# Sequence changes in a minibinder against a thiamine-binding protein domain-containing protein

The target is a thiamine-binding protein domain-containing protein.

Target sequence: MAIMEISVIPLGTGSTSLGRYVADIEKYLSEKNIPHKLTDMGTIIEGDVEELLKIAREVHEIPFKAGAKRVYTAIKIDDRRDKEVHLGDKVEHVKKHLNEAFT

Starting binder sequence: SEFRQWIWSVVDAMGQAQALATTPRDERRLDRLRDKFFAQFDAMNKWYTATGGGNDPAMRQYHLRKGAAVLAEVRGFLAELRARQ

Modelled complex:
């Protein structure tokens, strides 16, 4: 299970279209029944990584379809699988020394 | 929020400046200002994520001051362009 934060910033569009791009992105997410939450810096979406990257591509394209000529998109993904993986030094967690049958 | 207002203000001012830019020199200055905006956005975003929403008032003020400086540069350039109309 992963969480993506995505920020889509259209540039070079003229001054009148900023609200439209935000509304178009919100409309896409709502019409697809994609659970999401707005933050100060972007939108948080939860799902599998493959699904999240597909959503990111679609959302990135929305401003172009509405006439934007340049889009800056910031994507952050936090994919948490550490409960099922008992790793040594590369994961800086509270000390977990579980009984494991490996190596 | 103040960060969303900052983003909107910079993008709006840059859009207005882009509409008035007429020379390659104007375009180069817009490119430099855009790069400053992205750099500042990335710094804020990294800090915001690392702190789970930016609950440090001093660091929040620091980032807002840095953002205000970028906005002031963009607005200053827009004012220069308008004066040449």
């Amino acid at each position: 299970m992963a969480i993506m934060e995505i920020s889509v910033i259209p540039l070079g569009t003229g001054s009148t279209s900023l609200g439209r791009y935000v509304a178009d992105i919100e409309k896409y997410l709502s019409e697809k029944n994609i659970p999401h939450k707005l933050t100060d810096m972007g939108t948080i979406i939860e799902g599998d990584v493959e699904e999240l990257l597909k959503i990111a591509r679609e959302v990135h394209e929305i401003p172009f379809k509405a006439g934007a000529k340049r889009v800056y998109t910031a994507i952050k993904i936090d994919d948490r699988r550490d409960k099922e993986v008992h790793l040594g030094d590369k994961v800086e967690h509270v000390k977990k020394h579980l009984n494991e049958a490996f190596t | 929020s103040e960060f969303r207002q900052w983003i909107w203000s910079v993008v709006d001012a840059m859009g207005q400046a882009q509409a008035l830019a007429t020379t390659p020199r104007d375009e180069r200055r817009l490119d430099r200002l855009r790069d400053k905006f992205f750099a500042q956005f990335d710094a804020m975003n990294k800090w915001y994520t690392a702190t789970g929403g930016g609950n440090d008032p001093a660091m929040r003020q620091y980032h807002l001051r840095k953002g205000a400086a970028v906005l002031a540069e963009v607005r200053g350039f827009l004012a220069e362009l308008r004066a040449r109309q």

Every structure and binding effect described here is computed rather than measured.

## V to I at position 11, N to S at position 45

This mutant is a poorer predicted binder than the starting design, which remains the current lead. Binder V11, on the first helix, rests against target L11 and L18, while N45, on the second, touches target M41 and hydrogen bonds to K76. Isoleucine may crowd its site, or serine may fall short, but the mutant cannot be placed reliably enough to tell.

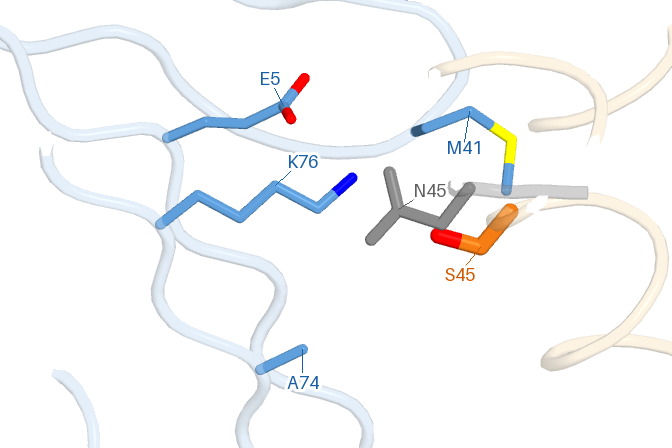
N to S at position 45 near target M41 and K76, with the old side chain gray, the new one orange and target residues blue. In every panel, a dashed line is a polar contact in that particular model; the text counts only contacts that most of the models share.

## V to W at position 11, T to V at position 49

A far poorer predicted binder results, with an uncertain pose. Tryptophan may be too bulky beside target L11 and L18. Valine also lacks the hydroxyl that lets binder T49 hydrogen bond to target K76, so either change could be responsible.

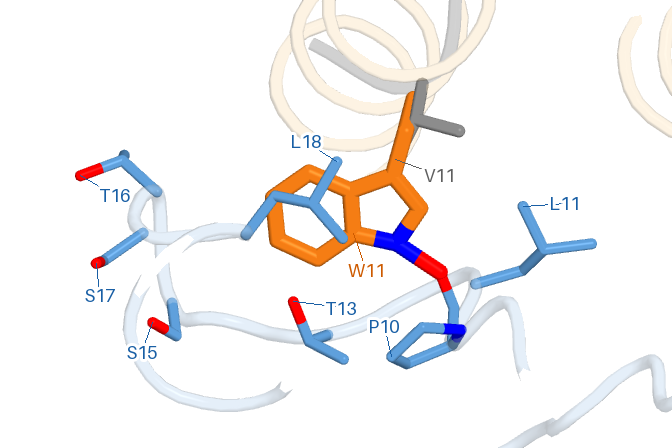
V to W at position 11, near target P10, L11 and L18.

## S to H at position 1, D to S at position 12

The pair makes a poorer predicted binder. In the current lead, S1 hydrogen bonds to target D40, whereas D12 only grazes target S15 and L18. Losing that bond could matter, although the new contacts cannot be modelled with confidence.

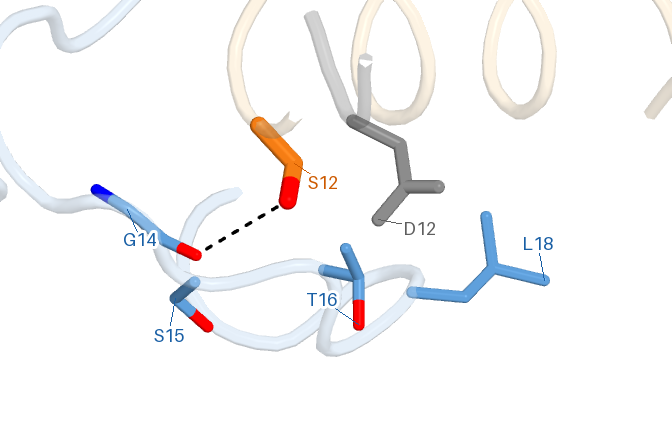
D to S at position 12, near target S15 and L18.

## R to Y at position 4, F to L at position 41

This mutant also ranks as a poorer predicted binder. Binder R4 hydrogen bonds to the backbone of target T39 and G42, and F41 covers target S7, I9, M41 and Y72. Either set of contacts may suffer, but no dependable pose shows which.

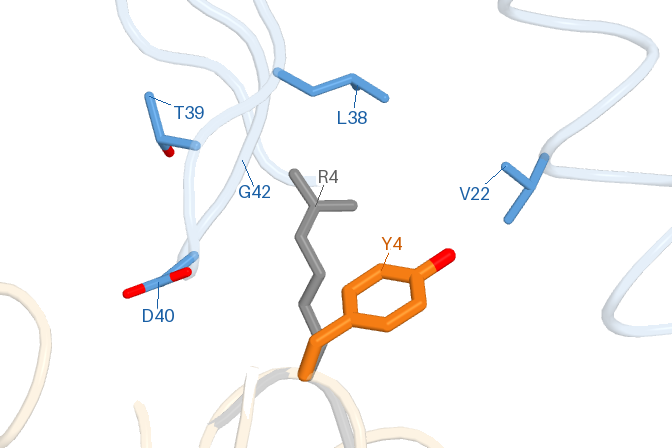
R to Y at position 4, overlaid on the earlier design's pose near target T39, D40 and G42.

## F to W at position 38, R to V at position 60

Together these give a much poorer predicted binder. Binder F38 lies against target L11 and Y72, while R60, on the third helix, just reaches target D40. The larger ring may not fit, or removing a positive charge near D40 may hurt. The mutant's placement is too uncertain to decide.

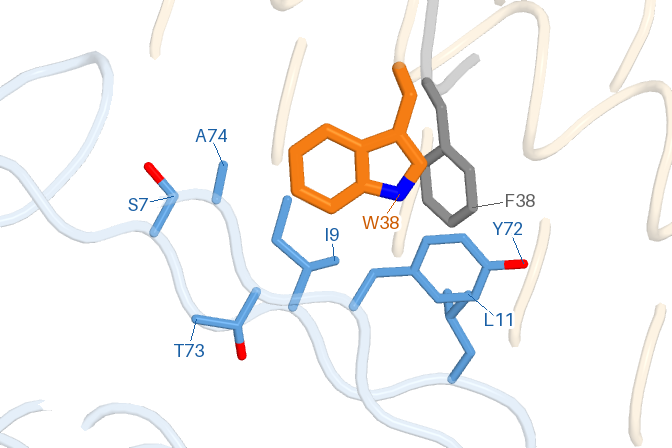
F to W at position 38, near target I9, L11 and Y72.

## I to Y at position 7

Tyrosine here yields a poorer predicted binder. Binder I7 makes only glancing contact with target D40, and the mutant has no trustworthy pose, so the contacts do not explain the loss.

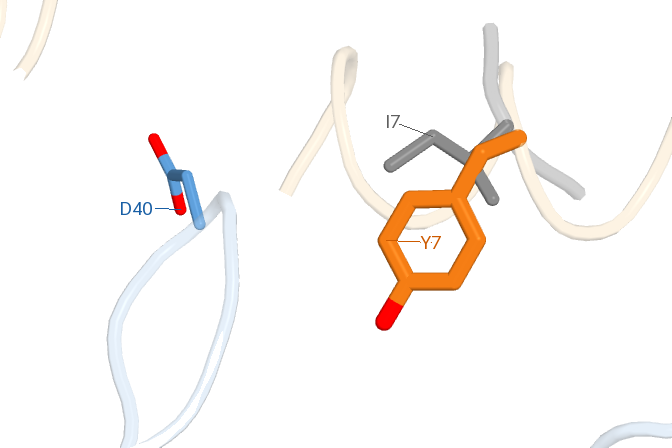
I to Y at position 7, near target D40.

## M to D at position 14

This mutant is a far better predicted binder and becomes the current lead. Methionine, on the binder's first helix, has no lasting contact with the target. Aspartate sits against target L11 and hydrogen bonds to the backbone of G12, a natural role for a short carboxylate beside a loop's amide groups.

Elsewhere, binder Q18 now meets target G12, binder F37 reaches target L11, and binder D31 forms a salt bridge with target R70. The new hydrogen bond plausibly helps seat both helices.

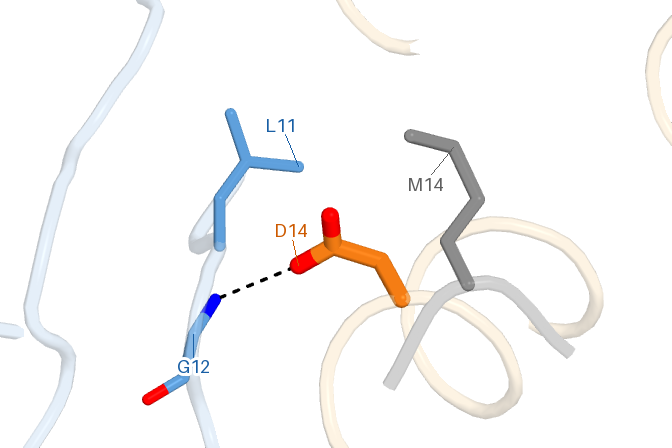
M to D at position 14, near target L11 and G12.

## D to L at position 14

With leucine, the design is a far poorer predicted binder. Position 14 loses its hold on target L11 and G12, and the contacts just gained by binder Q18, D31 and F37 disappear. Like methionine, leucine has no side-chain oxygen to accept the backbone hydrogen bond, which suggests that hydrophobicity is not enough here.

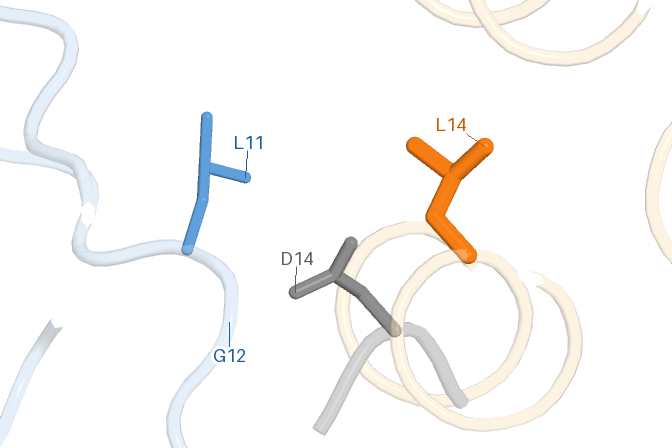
D to L at position 14, near target L11 and G12.

## F to L at position 38, T to S at position 49

The result is a comparable predicted binder, and neither change is kept. Leucine still touches target L11 and Y72 but not R70, whose salt bridge passes from binder D31 to D35. Serine keeps the hydrogen bond to target K76 and loses the one to E5. These smaller residues seem to preserve enough of the interface.

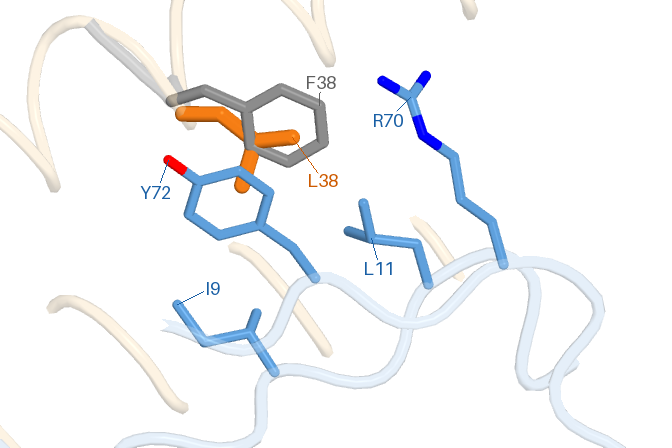
F to L at position 38, near target L11, R70 and Y72.

## R to E at position 34

Reversing this charge produces a poorer predicted binder. Binder R34, on the second helix, sits near the like charge of target R70, and glutamate turns that pairing into a salt bridge. However, binder D31 loses its own bridge to R70, D14 its bond to target G12, and F37 its contact with target L11. The local gain apparently costs more than it returns.

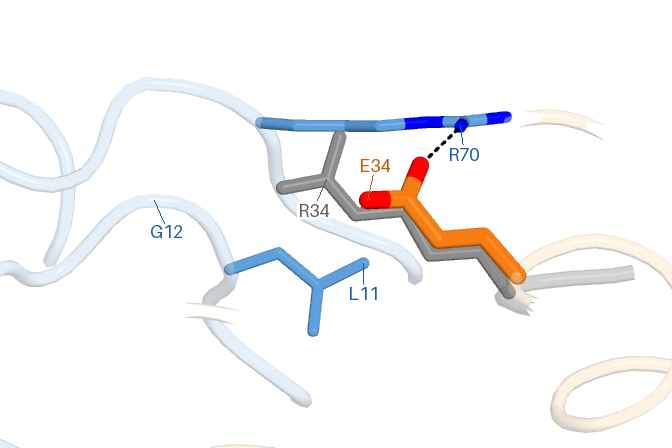
R to E at position 34, near target L11, G12 and R70.

## D to W at position 14, T to L at position 49

This combination is a much poorer predicted binder. Tryptophan touches target L11 but gives up the bond to G12, and the supporting contacts of binder Q18, D31 and F37 vanish again. Leucine leans on target E5, K76 and F102 without threonine's hydrogen bonds. Both changes trade polar bonds for bulk, and their effects cannot be separated.

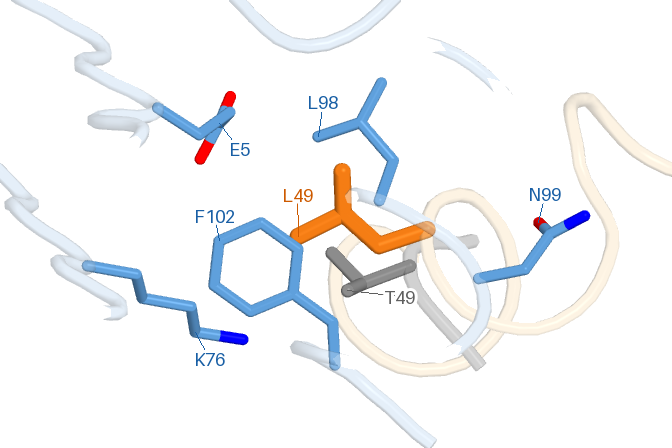
T to L at position 49, near target E5, K76 and F102.

## S to K at position 1, K to N at position 46

A better predicted binder emerges, and both changes join D14 in the current lead. Binder K1 bonds to target D40 through its backbone, and E2, F3 and R4 gain backbone bonds to the same residue. The free amide groups at the start of a helix suit such an acidic partner.

At position 46, a lysine that scarcely meets target K76 gives way to an asparagine that hydrogen bonds to it, perhaps also easing repulsion. Either change, or both, may account for the gain.

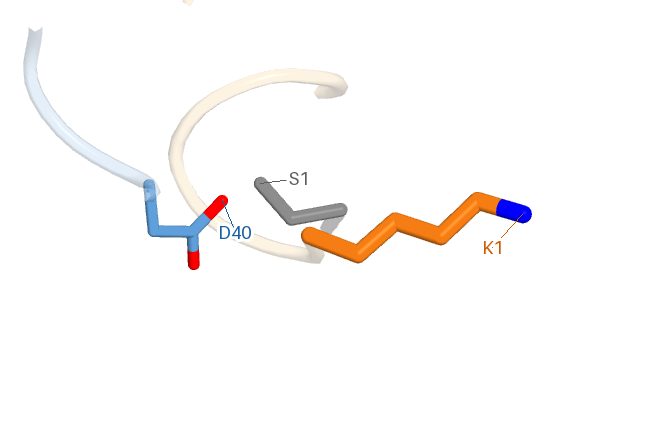
S to K at position 1, near target D40.

## F to I at position 38

As a predicted binder, this mutant is about level with the current lead, which stays. Isoleucine retains contact with target Y72 but not L11 or R70. A new salt bridge from binder D35 to target R70 may offset the lost packing.

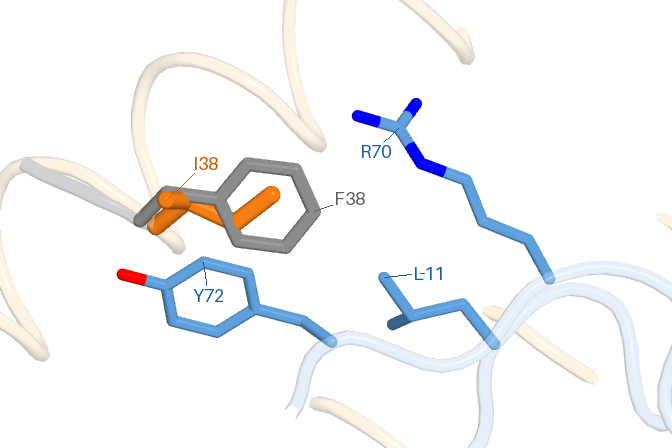
F to I at position 38, near target L11, R70 and Y72.

## V to F at position 10

Phenylalanine makes neither a better nor a poorer predicted binder and is not kept. Binder V10 has no persistent target contact, and even the larger ring only brushes target L11.

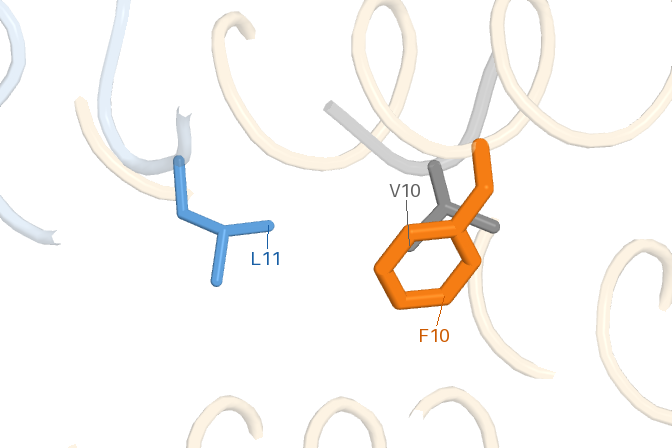
V to F at position 10, near target L11.

## Q to H at position 16

The mutant is a similar predicted binder, so the current lead stands. Both side chains merely skim target G14, consistent with a peripheral position.

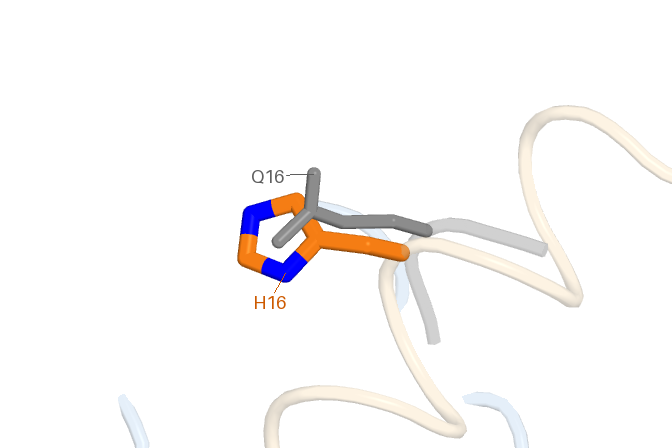
Q to H at position 16, with no target residue close enough to be drawn.

## W to A at position 8, F to I at position 38

These changes leave a roughly equivalent predicted binder and are not carried forward. Alanine keeps tryptophan's contact with target L18 but loses V22, and isoleucine again touches only target Y72. New contacts may compensate: binder I7 with target L18, binder R4 with target L38, and binder D35 with target R70.

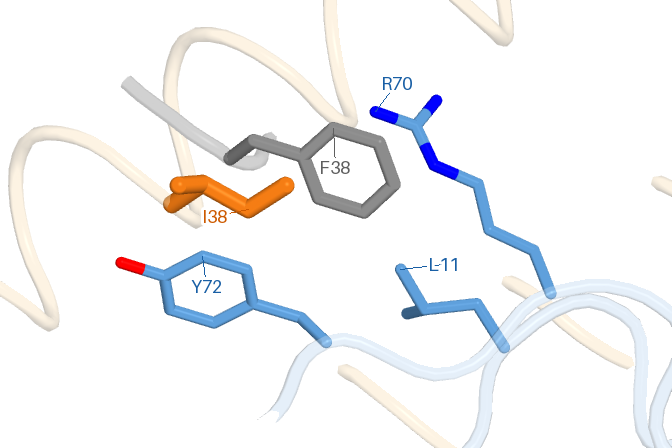
F to I at position 38 in the double mutant, near target L11, R70 and Y72.

## What the target wants from a binder

The best design overall, a far better predicted binder than the start, carries S to K at position 1, M to D at position 14 and K to N at position 46.

Final sequence: KEFRQWIWSVVDADGQAQALATTPRDERRLDRLRDKFFAQFDAMNNWYTATGGGNDPAMRQYHLRKGAAVLAEVRGFLAELRARQ

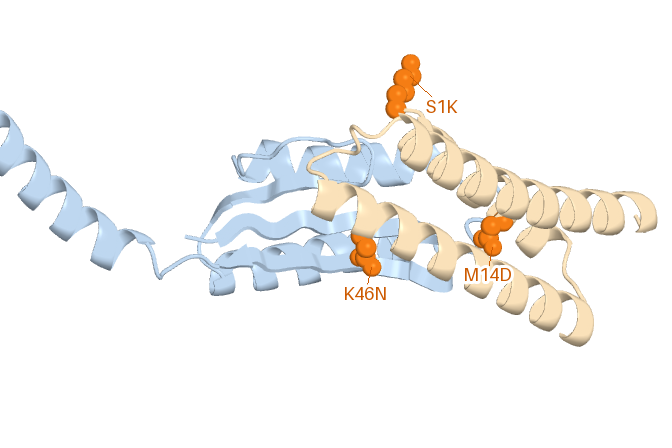
The whole final complex, with the target pale blue, the binder pale orange and side chains that differ from the start as orange spheres.

The predictions favor a hydrophobic center held between polar anchors. Binder F37, F38, F41 and M44 cover the patch around target I9, L11, M41 and Y72, while binder W8 and V11 meet target L18. Position 38 accepts isoleucine, and paired changes suggest tolerance for leucine there and alanine at position 8.

The clearest preference is for aspartate at binder position 14, bonding to the backbone of target G12. The favored design also presents the start of its first helix to target D40, and offers neutral hydrogen-bonding residues at positions 45, 46 and 49 to target K76.

The predictions argue against hydrophobic residues at binder position 14, glutamate at 34 and tyrosine at 7. Tryptophan at 11 or 38 and nonpolar residues at 49 also warrant caution, although each appears only alongside another change.